Client: The target is a bacterial repeat domain-containing protein from Wenyingzhuangia: MKRLLFISIFALFLTSCIKDDDDCNLNYRFDTLPVESITLPSSFELNEKYDITINYNLPNSSHNFYQLYFEHNNKERIVAVISYVNEDVSATGPVINKDYTFKLTAAQEDEYIFKIWKGKDENDDDIYETFTVPVIDSSQN

The starting nanobody, numbered sequentially, is: QVQLQESGGGLVQAGGSLRLSCAASGSNSSSSPMGWYRQAPGKQREFVAISLDPGDLYAGSVKGRFTISRDNAKNTVYLQMNSLEPEDTAVYYCNVFKFGKDYWGQGTQVTVSA

Backbone model:
Amino acid sequence: MKRLLFISIFALFLTSCIKDDDDCNLNYRFDTLPVESITLPSSFELNEKYDITINYNLPNSSHNFYQLYFEHNNKERIVAVISYVNEDVSATGPVINKDYTFKLTAAQEDEYIFKIWKGKDENDDDIYETFTVPVIDSSQN
Amino acid sequence: QVQLQESGGGLVQAGGSLRLSCAASGSNSSSSPMGWYRQAPGKQREFVAISLDPGDLYAGSVKGRFTISRDNAKNTVYLQMNSLEPEDTAVYYCNVFKFGKDYWGQGTQVTVSA
């Protein structure tokens, strides 16, 4: 009796989204995901272009990649991942590890200070891991 | 601080069209996600659309009738609403998501008469 109820509940859940196409209204919101790692060269050459790769995790099936967060603050570059989250999908399934590659022209002189976002601490303050990449200007007289 | 200003709401008869706009100011948020939500009286705020690249997302109830678009030069998002129905009556809110925080405009009223 109780085991049959679990099967019936599962079947009813699946059929609730099939009736009338308009009844399956999906709700979305944005979220910020931490960057697990960033691959950087030991130095940049001034005005040269680079492919920069970050690694991040989708924590469950409700998260989808939306875009790179890339904020300029003087020499600092703050890096995170923005996801859009389907709130009507069960948050199940394994963590999915992903790479994302973007292009950067090293137009900043002297150095870049990359800050990859690692989440928040217990006081709701942002946690960063910091990497400094010097910029070499081989065109100097 | 991000500040949002919605406009374009009003009263329209069923089957009509409106175009909402939302200008964002006061930040470096040109790359920030933007979307539209709505709230009918006595109901919770619900998702309407978010701008993606490629492919925008829509609530099922508005898909095919509403079109979201973005002008990055003006840091402005638009919602073209066609074939409006009385159930679309709500206050429409612009949303910008910046680094773990949602910013909201004051809202613009859309009223669809039968």
């Amino acid at each position: 009796m109780k085991r049959l109820l679990f099967i019936s509940i599962f079947a009813l859940f699946l059929t609730s989204c099939i009736k009338d196409d308009d009844d399956c209204n999906l709700n979305y919101r944005f979220d910020t995901l931490p960057v697990e790692s960033i691959t950087l060269p030991s130095s940049f050459e001034l005005n040269e272009k680079y492919d920069i790769t970050i690694n991040y995790n989708l924590p469950n099936s409700s998260h989808n990649f939306y875009q790179l967060y890339f904020e300029h603050n003087n020499k600092e570059r703050i890096v995170a991942v923005i996801s859009y989250v389907n709130e009507d999908v069960s948050a199940t399934g394994p963590v999915i590890n992903k790479d994302y590659t973007f292009k950067l022209t090293a137009a900043q002189e002297d150095e870049y200070i990359f800050k990859i976002w690692k989440g928040k601490d217990e006081n709701d303050d942002d946690i960063y891991e910091t990497f400094t990449v010097p910029v070499i200007d081989s065109s100097q007289n | 601080q991000v500040q949002l200003q919605e406009s374009g709401g009003g009263l329209v008869q069923a089957g009509g069209s409106l175009r909402l706009s939302c200008a964002a100011s006061g930040s470096n948020s040109s790359s920030s996600p933007m979307g539209w939500y709505r709230q009918a009286p006595g109901k919770q705020r619900e998702f309407v659309a978010i701008s993606l690249d490629p492919g925008d997302l829509y609530a099922g109830s508005v898909k095919g009738r509403f079109t979201i678009s973005r002008d990055n030069a003006k840091n402005t998002v638009y919602l073209q609403m066609n074939s409006l129905e009385p159930e679309d009556t709500a206050v429409y809110y612009c949303n910008v998501f910046k680094f773990g925080k949602d910013y909201w405009g004051q809202g613009t009223q859309v009223t669809v008469s039968a």

Consultant: All structures here are computed, and each effect on binding is a model's in silico assessment of the interface, not a measurement.

Client: What does N28D in the binder's CDR1 do?

Consultant: Predicted binding is essentially unchanged. Neither the amide nor the acid yields a reliable pose, so the starting design remains the current lead.

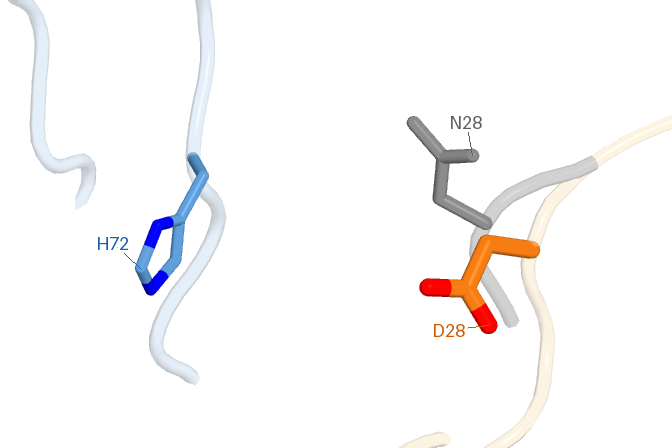
N28D near target H72, with the old side chain gray, the new one orange and target residues blue. These views use one predicted model apiece and draw its polar contacts as dashes; only those that persist from model to model count as bonds in the text.

Client: How about L52Y in CDR2?

Consultant: It is inferior by the score. The placement stays uncertain, so no contact explains the drop.

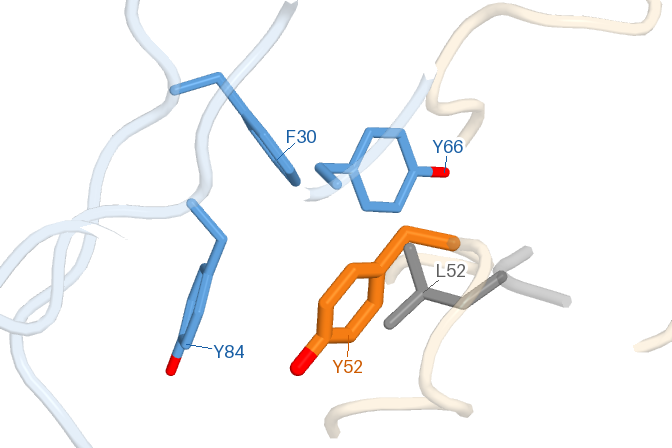
L52Y with target F30, Y66 and Y84.

Client: And P33L in CDR1 with F99R in CDR3?

Consultant: Predicted affinity decreases. Without a trustworthy pose, I cannot say which mutation matters or why.

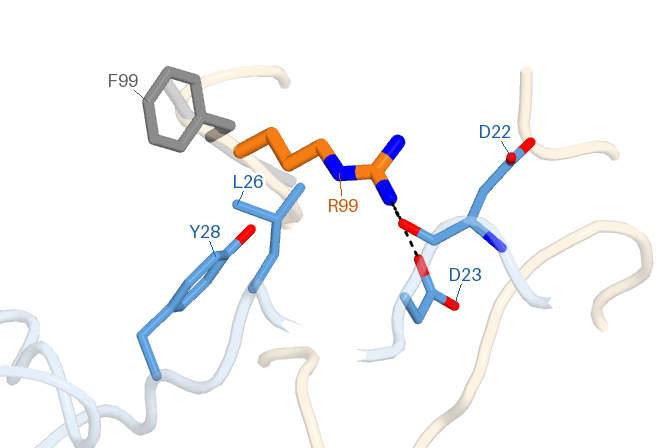
F99R with target D22, D23, L26 and Y28, the old binder overlaid on the new pose.

Client: What about L52F with F99Y?

Consultant: This variant is a poorer predicted binder. The larger side chains leave the pose unresolved, and the starting design stays.

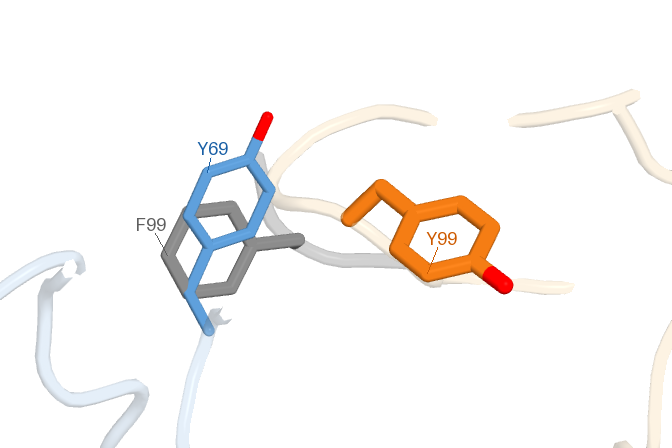
F99Y with target Y69, the old binder overlaid on the new pose.

Client: What comes of S31N in CDR1 with G100N in CDR3?

Consultant: Predicted binding is far stronger, making this the current lead. A credible pose appears, with binder N31 forming a backbone hydrogen bond to target Q67 and binder N100 grazing target T32, W117, K120 and D126. The amides may help seat both loops, though their contributions cannot be separated.

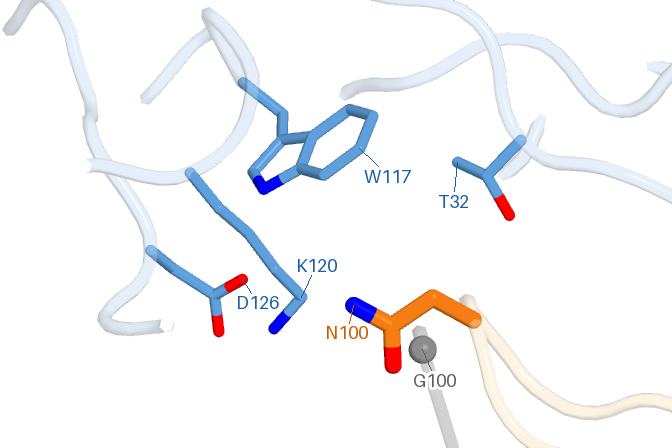
G100N with target T32, W117, K120 and D126.

Client: And L57F in CDR2 with N95Q in CDR3?

Consultant: The pair is computed to be highly unfavorable. In the current lead, L57 rests against target Y28 and Y84, while N95 just reaches target F30. The variant no longer docks convincingly. Either larger side chain might crowd this aromatic patch.

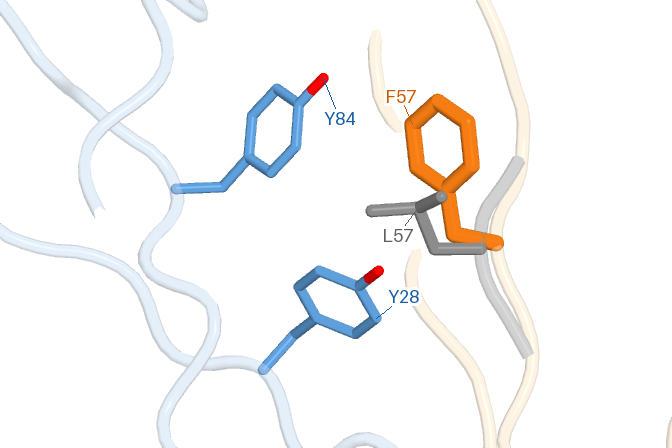
L57F with target Y28 and Y84, the variant overlaid on the earlier design's pose.

Client: What does F97H in CDR3 give?

Consultant: Predicted affinity increases, and the mutation joins the current lead. Histidine keeps phenylalanine's packing on target F30, D31 and I82 and adds a hydrogen bond to target T32. A polar ring plausibly suits this partly polar stretch of strand. Elsewhere, binder D53 gains a backbone hydrogen bond to target Y66 and binder N100 settles onto target T32, while binder P33 loses its packing on target Q67.

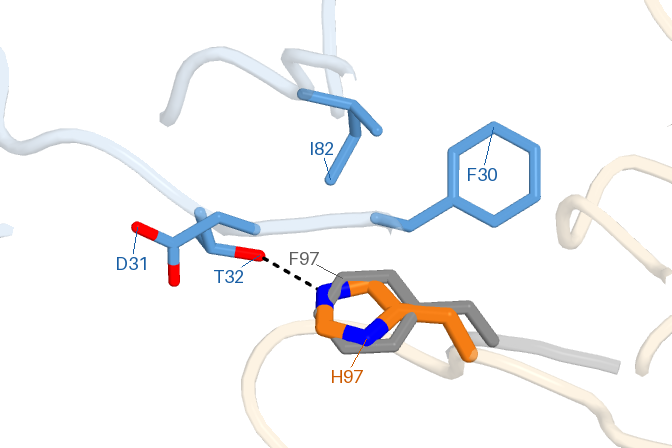
F97H with target F30, D31, T32 and I82.

Client: How does F99Y fare alone?

Consultant: It is inferior by the score. F99 lies against target T32, Y69, I78, A80 and W117. Tyrosine retains a backbone hydrogen bond to T32 but stops packing on it, instead packing on and hydrogen bonding to target Y128. Burying a hydroxyl in this largely hydrophobic site may cost more than the bond returns.

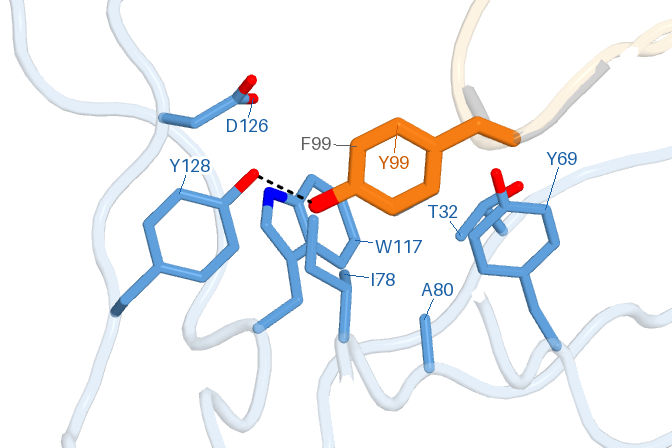
F99Y with target T32, Y69, I78, A80, W117, D126 and Y128.

Client: What about S51A in CDR2?

Consultant: The score rates it about equal, so the current lead keeps serine. Both residues only skim target F30 and Y66, suggesting that the hydroxyl contributes little.

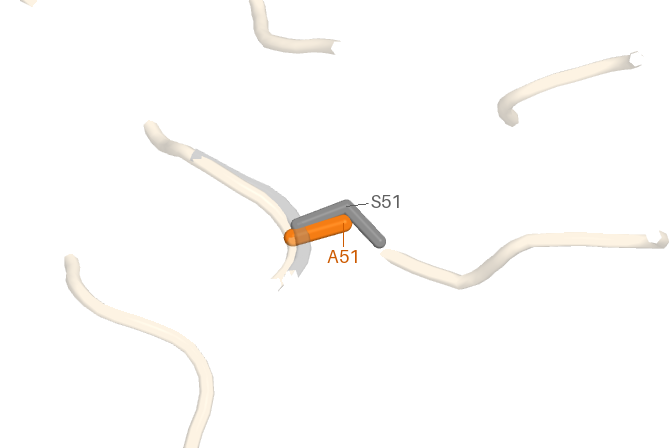
S51A, with no target residue close enough to be drawn.

Client: And L57Q?

Consultant: Predicted binding is far weaker. Leucine's packing on target Y28 and Y84 gives way to an uncertain pose. Those rings probably need a nonpolar partner, which glutamine's amide does not supply.

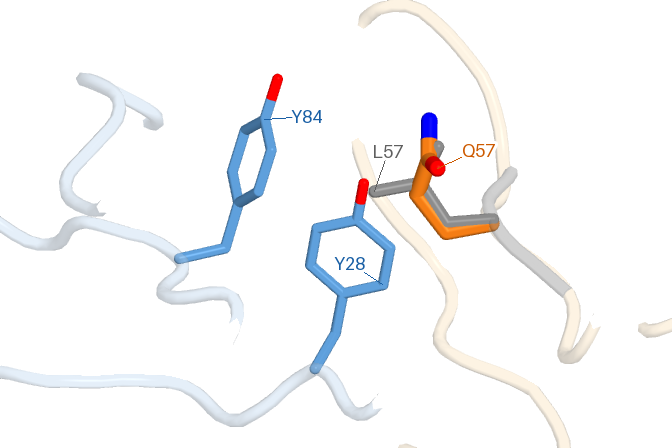
L57Q with target Y28 and Y84, the variant overlaid on the earlier design's pose.

Client: What happens with I50V in CDR2 and N95S?

Consultant: The variant is a poorer predicted binder. I50 spans target Y28, F30 and Y84, whereas the shorter valine reaches only F30, and S95 gives up asparagine's faint contact with that ring. Binder L52 also leaves target Y84, although framework F47 gains a backbone hydrogen bond to target N27. Thinner packing is a likely cause, but neither mutation is isolated.

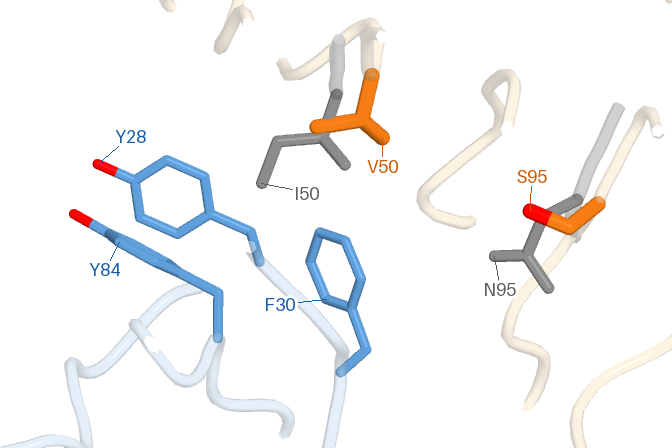
I50V and N95S with target Y28, F30 and Y84.

Client: How about N31H?

Consultant: Predicted affinity decreases sharply. Histidine keeps the backbone hydrogen bond to target Q67. The backbone bond to target Y66 passes from binder D53 to S51, and binder N100 gains a backbone bond to target T32 and packing on target K120. These contacts do not explain the loss.

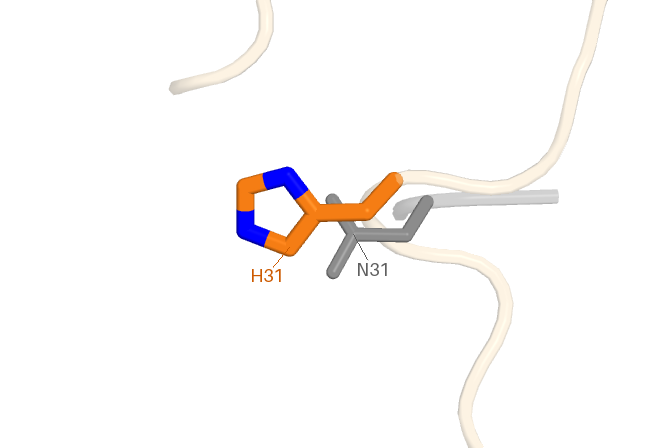
N31H, with no target residue close enough to be drawn.

Client: And L52V with H97K?

Consultant: This is far inferior by the score. Valine keeps leucine's packing on target F30 and Y66 but misses Y84. Lysine still lies against target F30 and D31, yet loses both the packing on I82 and the hydrogen bond to T32. Shorter reach, the missing ring or both could be responsible.

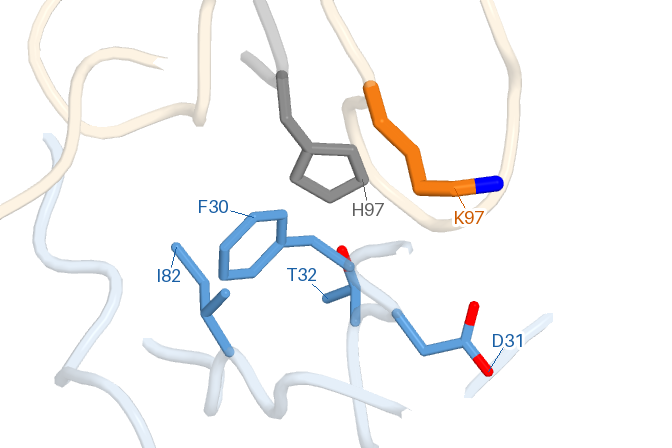
H97K with target F30, D31, T32 and I82.

Client: What about I50V with K98D in CDR3?

Consultant: The combination is computed to be unfavorable. Valine again loses target Y28 and Y84, and binder F47 again bonds to target N27. D98 drops lysine's light touch on target Y69, and binder F99 slips off target I78. The repeated pattern casts suspicion on valine, though the charge reversal may also matter.

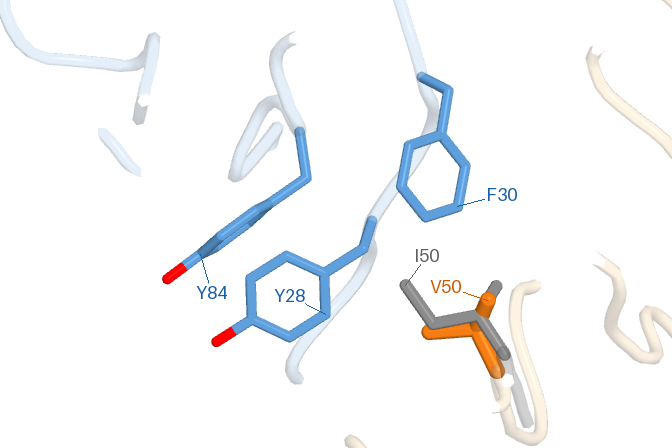
I50V with target Y28, F30 and Y84.

Client: How do S32Y and P33A in CDR1 fare?

Consultant: The variant is superior by the score and becomes the current lead. Y32 brushes target Y66 and Q67, where serine had no lasting contact, and A33 preserves proline's packing on target F30 and Y66. Binder N31 now packs on target Y69 and hydrogen bonds to the backbone of target F70. The backbone bond to Y66 moves from binder D53 to S51, and binder F99 stops packing on target T32. The pair may let CDR1 sit better, but neither mutation earns the credit alone.

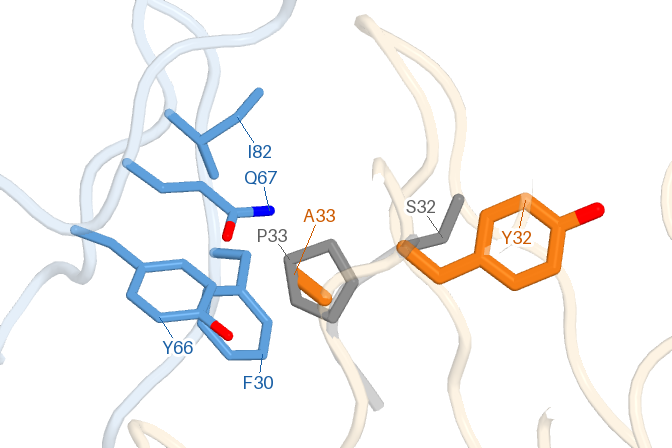
P33A and S32Y with target F30, Y66, Q67 and I82.

Client: And N31M with L57M?

Consultant: Predicted affinity holds about level, so the current lead stays. M31 packs on target Y69 and F70, giving up asparagine's hydrogen bond, while M57 keeps target Y28 but loses Y84. Flexible nonpolar chains seem tolerated, although a gain at one position could mask a loss at the other.

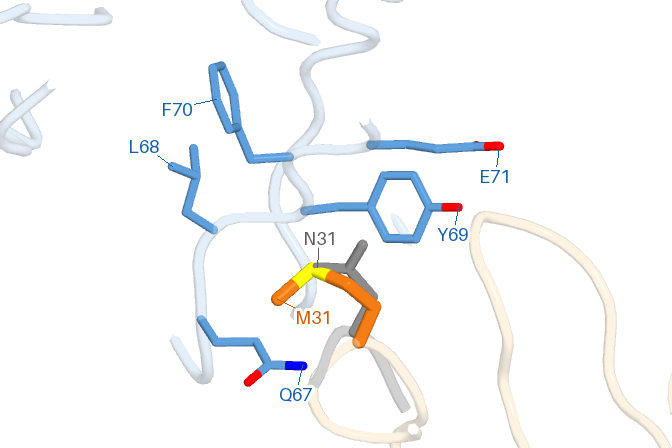
N31M with target Q67, L68, Y69, F70 and E71.

Client: Which design comes out best overall?

Consultant: The one carrying S31N, S32Y, P33A, F97H and G100N, a far better predicted binder than the start, with a confidently modelled interface: QVQLQESGGGLVQAGGSLRLSCAASGSNSSNYAMGWYRQAPGKQREFVAISLDPGDLYAGSVKGRFTISRDNAKNTVYLQMNSLEPEDTAVYYCNVHKFNKDYWGQGTQVTVSA

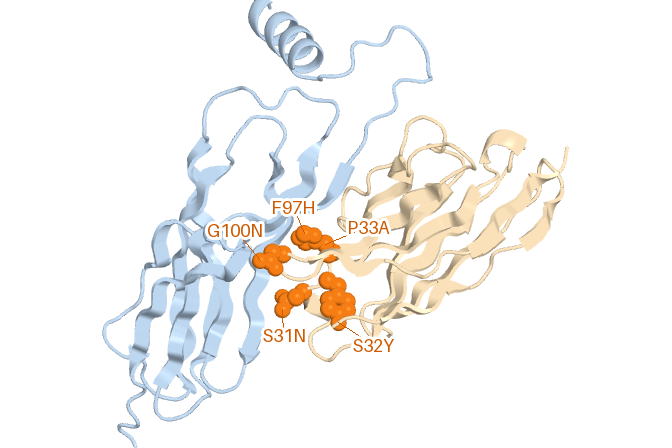
The final complex, with the target pale blue, the binder pale orange and side chains that differ from the start as orange spheres.

Client: What does this target want from a binder?

Consultant: The predictions favor covering the aromatic rings on its strands with well-fitted nonpolar side chains. Binder I50, L52 and L57 share target Y28, F30, Y66 and Y84, supported by A33. In the framework, F47 packs on target N27 and Y28, and Y37 hydrogen bonds to the Y28 backbone. Binder F99 suits the hydrophobic site formed by target Y69, I78, A80, W117 and Y128.

Around that packing, the predictions favor compact polar groups: binder H97 bonding to target T32, N100 to target D126, and N31 to the backbone of target F70. Backbone bonds from binder S51 to target Y66 and from F99 to target T32 complete the interface.

They disfavor glutamine at binder position 57, histidine at 31 and tyrosine at 99. Valine at 50 or 52, phenylalanine at 57 and lysine at 97 also look best avoided, though each appears only alongside another mutation.